User: A proline in a surface loop marks the site where this nanobody is modelled against its target, a DUF882 domain-containing protein from Burkholderia.

Target: MRRRDFMRLATGGLLAACTDSLFAADLPDFWNQPRSIWIKAQHPITKHWEEVNVVYFADGQIQRPGYDALCHLMRDMRENVSAPMSQTTLDIIYGMQHWFAVHDQRRVVILDSGLRTPSTNQLVGGKDESLHLTAEAADVRFEPFVPVKYMGLLAMHIRAGGVGFYPTRGFVHVDDGKIQTWVD

Starting nanobody: QVQLQESGGGLVQAGGSLRLSCTVSGRTSSNDAMGWFRQAAGKGREFVAAMIWSEDWTYHTDSVKGRFTISKDSAKNTMYLQMNSLKPEDTAVYYCAHRPSWRGGLLRPSRYNWGQGTQVTVSS

Predicted complex (target, then binder):
């Protein structure tokens, strides 16, 4: 991709893509094809990377092998505890990643946090009512790099839950809760 | 309004089995989720198992995996929890739970409508 095309997508293109994203992301074709996520996460203790690229939703229903693989990838790796991740939260992540893909910018999702056990949530200073505790939230970034502002604006356009901007830490939080935004 | 009626609780020796039932009436959705939660004395409600009613998809929390099995009989509008190899730690009030449409938060208690609960007591 040329630098001009990227800058158009990243700056004026995001504003035009918000206008065209109402066109693109609201179109049946954007959401009606098989939904897949390409995502990786680093184990917080061993530092090994795990990575999957799987279809989790197709033909009007969850595809169990891919869905289960995503739930495993997004588990509390410290405690090795899995839970069924929110489909809405997965759809937010899909929408963000697929928006880049339809603009010819393939990017992998980097998961900083998915499900948290109460022990992990306490360890990382999470709130008692964190939606990470119920497998409804994810902290994500992208590779190649995407500024937090652009990731967060894209997630806000999806309007499926909460969006937290963490510019110093370099990620956005997405969840399936109340539609709201914050900067931390 | 969905109505939920649990049955099958009781007193059982450690290592024994029980089968809980939950009859559901008033369902209007094909994408609803049902589950079992439990509450031990002095603790909050803990997720045990869930299923998506229209599919053969089930999930069990790690502490009961391999011992408990959630299932349904669609003709009877009844969900079951088969509990095998019971331990004293399984002692709790067990609640049938229902929500009309599933897209997220199977573990979140506030997303469910609740039955009245049935006591399970496992003696050592």

How are substitutions judged?

Expert: Each design is compared with the best so far, called the reference. All structures and binding changes are computed, not measured. Numbering runs sequentially along each chain, not by an antibody scheme, and substitutions are always in the binder.

User: Glu55 in CDR2 grazes target Gln61. Arg108 in CDR3 lies against target Leu131, Thr134 and Glu136, forming salt bridges with Glu136 and Asp176. Does E55Q+R108H push affinity up or down?

Expert: Up, by prediction, so this becomes the reference. Gln55 has no steady contact, while His108 rests against target Thr134 and Glu136 without the salt bridges. Those seem dispensable, but neither substitution can be credited alone.

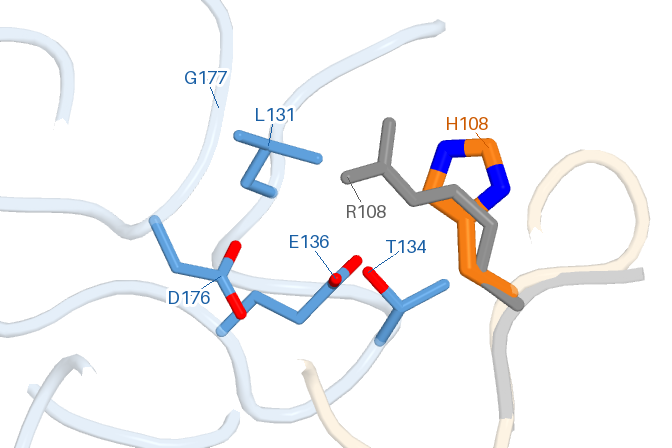
R108H near target Thr134, Glu136 and Asp176, with the old side chain gray, the new one orange and target residues blue. Each close-up shows one of several predicted models, with close polar atoms joined by dashes; a bond that most other predictions lack is treated as absent in the text.

User: Tyr59 in CDR2 rests on that proline, target Pro84. Might Y59L bind more poorly?

Expert: Yes, much poorer binding is expected. Leucine still touches Pro84, so the aromatic ring, a good partner for proline, may be what matters.

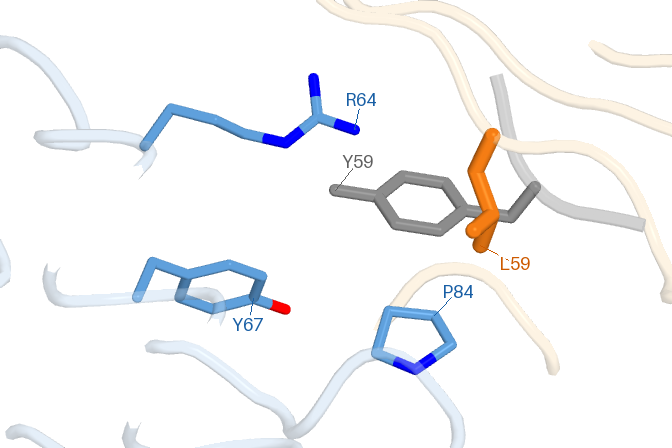
Y59L near target Tyr67 and Pro84.

User: Leu107 in CDR3 nestles against target Ala83, Pro84 and Thr134. What happens with L107F?

Expert: Predicted binding gets much weaker. Phenylalanine only brushes Ala83, and binder His108 loses target Glu136. The ring probably fits this spot poorly.

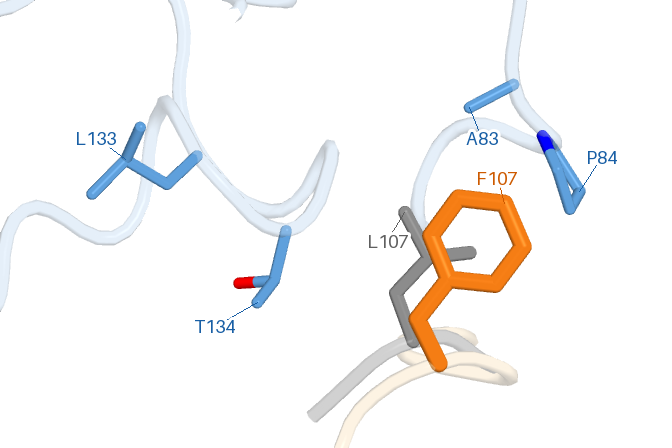
L107F near target Ala83, Pro84 and Thr134.

User: Trp57 in CDR2 lies against target Ile62 and Arg64. Would W57R hurt the binder's grip?

Expert: Yes, it should weaken it greatly. No reliable bound arrangement emerges, but losing a broad ring and adding positive charge near Arg64 could both contribute.

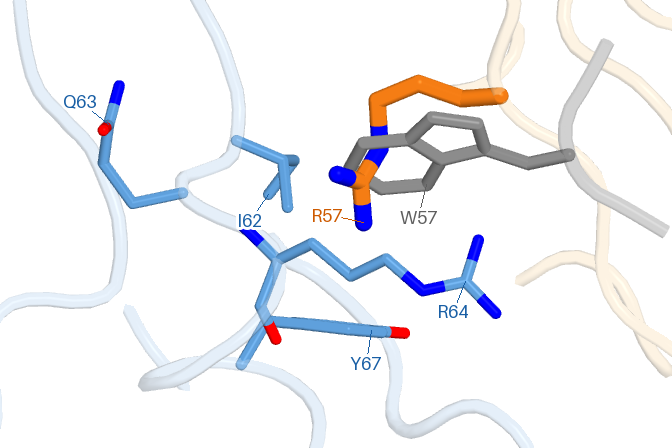
W57R near target Ile62, Arg64 and Tyr67.

User: Gly104 in CDR3 skims target Ser86, Thr88, Glu136 and Asp176. Does G104T enhance binding?

Expert: No, predicted binding is about the same, and the reference stays. Threonine leans on Asp176, suggesting there is room for a side chain, though this one adds little.

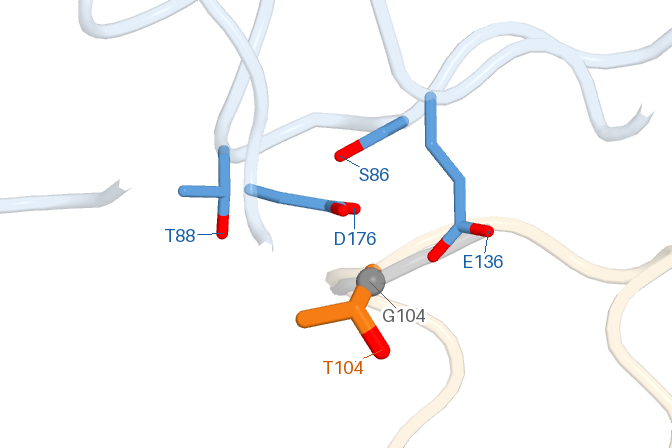
G104T near target Ser86, Thr88 and Asp176.

User: Arg103 in CDR3 hydrogen-bonds through its backbone to target Ser86, Gln87 and Thr88, and pairs with Asp91 near the like-charged Arg35. Binder Leu107 contacts target Ala83, Pro84 and Thr134. Characterise the outcome of R103K+L107Y.

Expert: Severely impaired binding is predicted, with no dependable placement. Tyrosine may repeat phenylalanine's apparent misfit, but lysine's share cannot be separated.

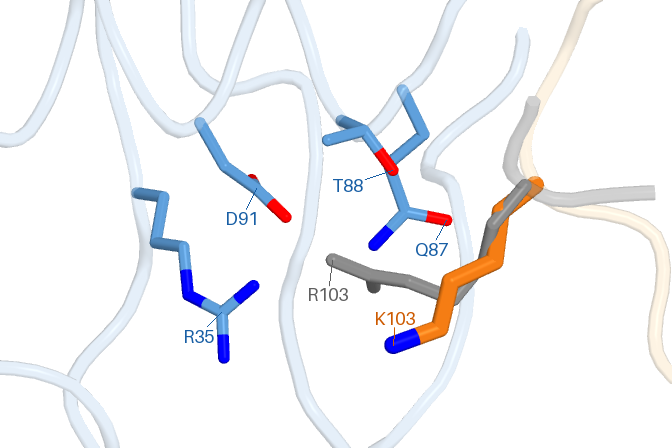
R103K near target Arg35, Gln87, Thr88 and Asp91.

User: Tyr59 sits on target Pro84, and binder Gly104 lightly touches the patch around target Asp176. In your opinion, does Y59R+G104N move affinity up or down?

Expert: Far down, in the model, and the contacts are uncertain. Losing the tyrosine ring would fit the Y59L result, although asparagine may also contribute.

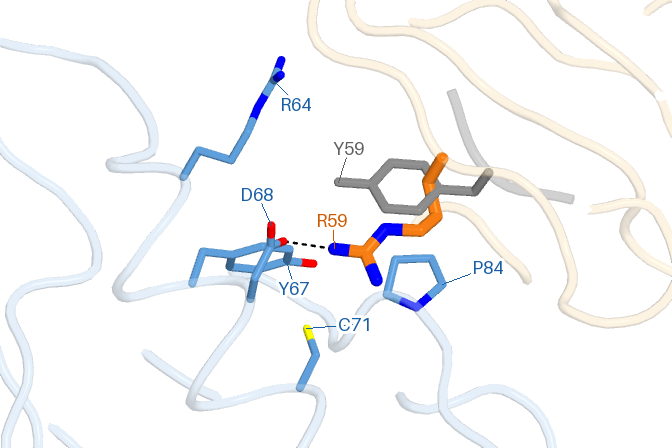
Y59R near target Arg64, Tyr67 and Pro84.

User: Gly105 in CDR3 grazes target Pro84, Ser86 and Asp176. Might G105A be expected to bind more poorly?

Expert: Yes, far poorer binding is expected. Alanine meets target Glu136, and packing against target Gln87 passes from binder Arg103 to Trp102. So large a cost for a methyl group suggests the loop needs glycine's small size or backbone freedom.

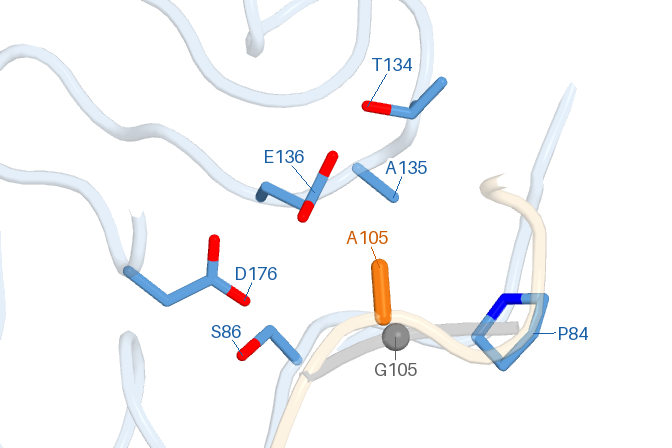
G105A near target Pro84, Ser86 and Glu136.

User: What happens if that same lightly touching glycine becomes asparagine, G105N?

Expert: Modelled binding gets much weaker, and the binder cannot be placed with confidence. As with alanine, a side chain may distort the loop.

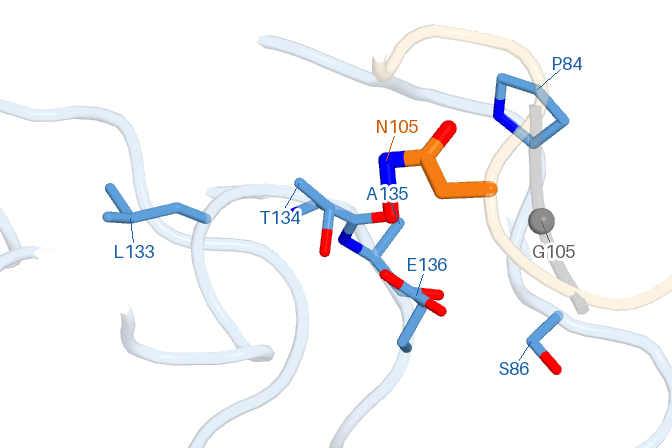
G105N near target Ser86, Thr134 and Glu136.

User: Trp102 in CDR3 rests against target Ile62 and Tyr67. Would W102Y hurt the grip?

Expert: No, it is predicted to improve it, and W102Y joins the reference. Tyrosine keeps Ile62 but gives up Tyr67. Binder Ile52 now reaches target Ile62, while binder Gln55 touches target Gln61 and hydrogen-bonds to the Ile62 backbone. The smaller ring may let CDR2 settle closer.

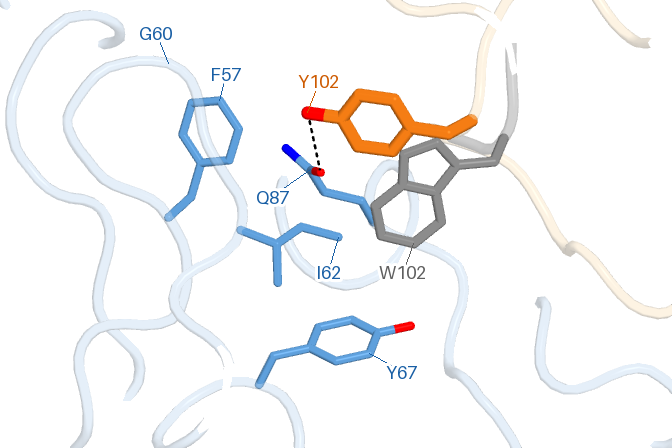
W102Y near target Ile62, Tyr67 and Gln87.

User: Gly104 skims target Ser86, Thr88 and Asp176, while Leu106 in CDR3 leans on target Pro84. Does G104S+L106M enhance binding?

Expert: No, computed binding is essentially unaltered, so neither is kept. Serine touches as lightly as glycine, and methionine only brushes Pro84. Binder Tyr59 gains a hydrogen bond to the target's Ala83 backbone, while binder Arg103 loses its salt bridge to target Asp91. These shifts may offset each other.

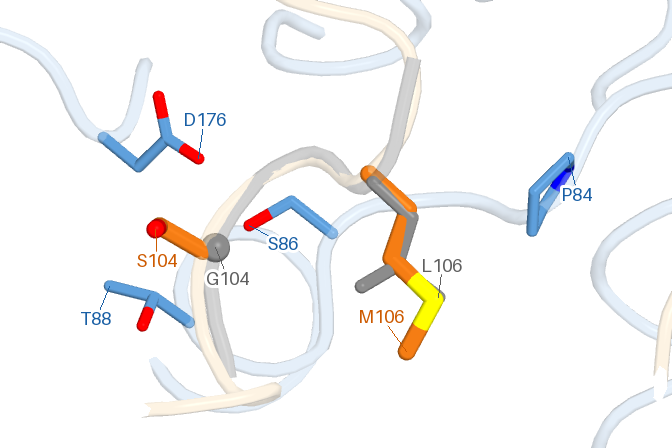
G104S+L106M near target Pro84, Ser86, Thr88 and Asp176.

User: Binder Tyr102 contacts target Ile62. Characterise the outcome of Y102D.

Expert: Greatly impaired binding is predicted. Aspartate merely grazes target Thr88, binder Ile52 loses Ile62, and binder Arg103 loses a backbone hydrogen bond to Thr88. A short, charged side chain probably cannot replace a ring against nonpolar isoleucine.

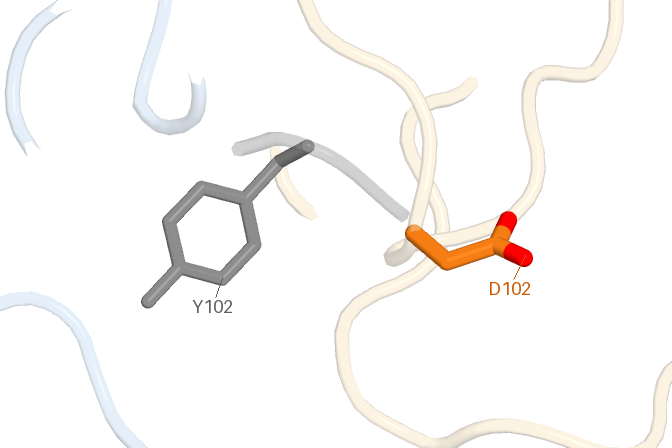
Y102D, with the old binder laid onto the new pose and no target residue close enough to draw.

User: Trp57 now spans target Ile62, Arg64, Tyr67 and Pro84, and the backbone of binder Gly105 hydrogen-bonds to target Asp176. Does W57Y+G105H push affinity up or down?

Expert: Sharply down, by prediction, with no trustworthy pose. The earlier Gly105 substitutions make histidine a plausible cause, leaving the effect of W57Y alone unknown.

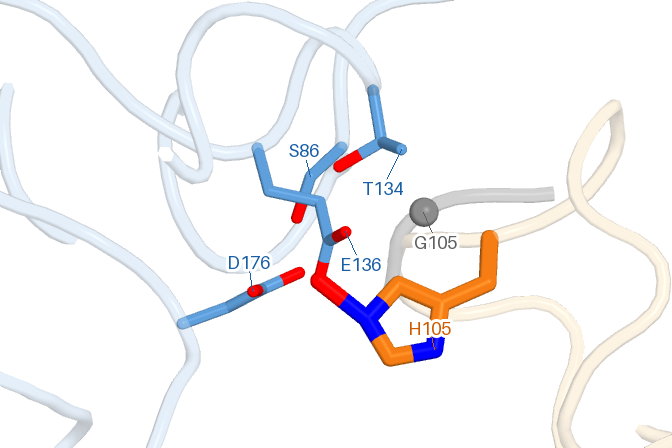
G105H near target Ser86, Glu136 and Asp176.

User: Binder Leu107 sits against target Ala83 and Pro84. Might L107D bind more poorly?

Expert: Yes, much poorer binding is expected. The model settles on no clear arrangement, but a carboxylate probably pays heavily for shedding water beside these nonpolar residues.

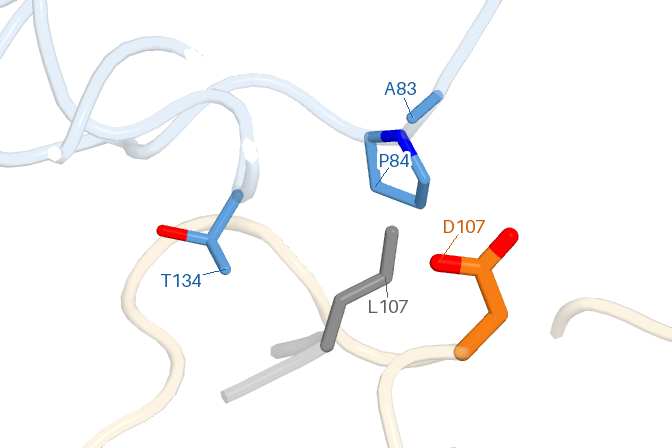
L107D near target Ala83, Pro84 and Thr134.

User: Its neighbour Leu106 also touches target Pro84. What happens if we go with L106Y?

Expert: Predicted binding gets far weaker. The binder adopts a different pose, with tyrosine against target Pro28. The ring may be too bulky for the original position.

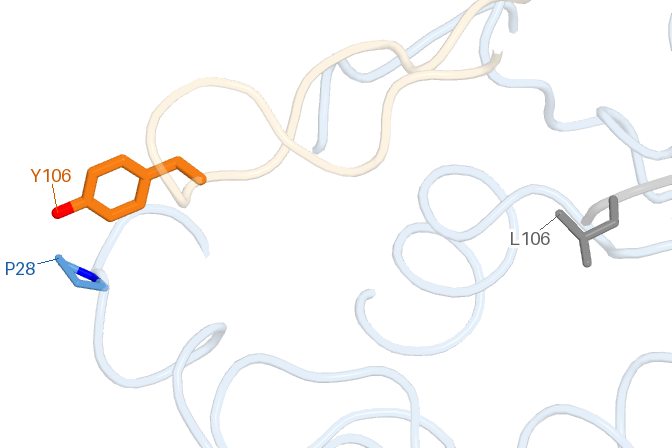
L106Y near target Pro28, with the old binder laid onto the new pose.

User: Binder Gly104 still only brushes target Ser86, Thr88 and Asp176. Would G104K hurt the grip?

Expert: No, the predicted grip improves, and G104K is kept. Lysine lies along Asp176 and hydrogen-bonds to that residue's backbone. Its reach and positive charge may suit this acidic patch better than threonine or serine, although it forms no modelled salt bridge.

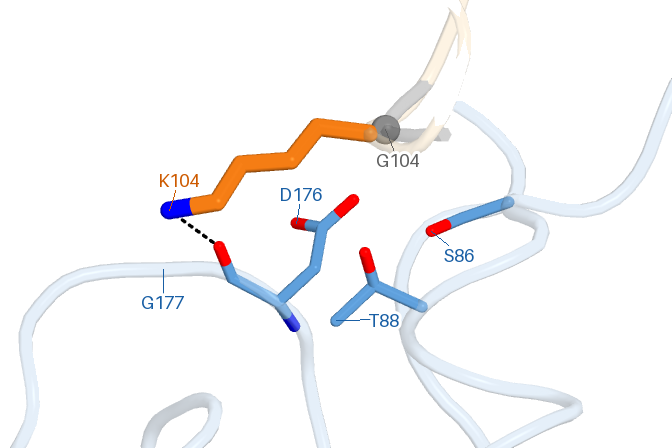
G104K near target Thr88, Asp176 and Gly177.

User: Which design is best overall?

Expert: The one carrying E55Q+W102Y+G104K+R108H. It is predicted to bind far better than the starting nanobody, with a confidently modelled interface.

Final sequence: QVQLQESGGGLVQAGGSLRLSCTVSGRTSSNDAMGWFRQAAGKGREFVAAMIWSQDWTYHTDSVKGRFTISKDSAKNTMYLQMNSLKPEDTAVYYCAHRPSYRKGLLHPSRYNWGQGTQVTVSS

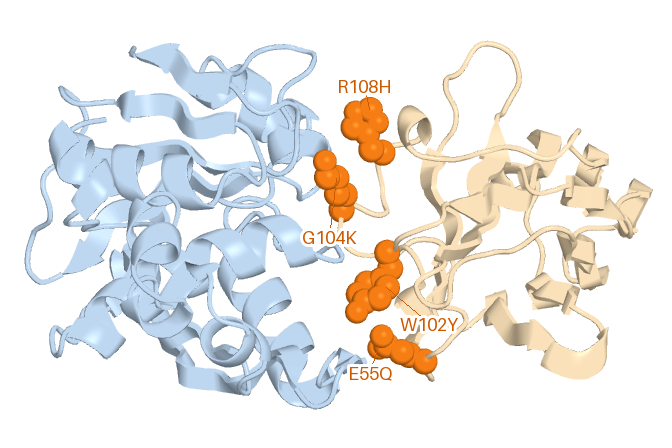
The final complex, with the target pale blue, the binder pale orange and side chains that differ from the start as orange spheres.

User: What does this target want from a binder?

Expert: The predictions favor surrounding target Pro84 with aromatic and aliphatic side chains: binder Trp57, Tyr59, Leu106 and Leu107. Shape seems to matter as well as hydrophobicity, since leucine at 59, tyrosine at 106 and phenylalanine at 107 all fare badly. Target Ile62 is covered by binder Ile52, Trp57 and position 102, where tyrosine is preferred to tryptophan.

On the polar side, binder Arg103 uses its backbone to hold target Ser86, Gln87 and Thr88. The acidic patch of target Glu136 and Asp176 is met by binder Lys104, His108 and the salt-bridging Arg111, though only lysine's benefit is isolated.

The predictions also favor keeping glycine at binder position 105 and avoiding charge at the nonpolar contacts, particularly arginine at 57 and aspartate at 102 or 107.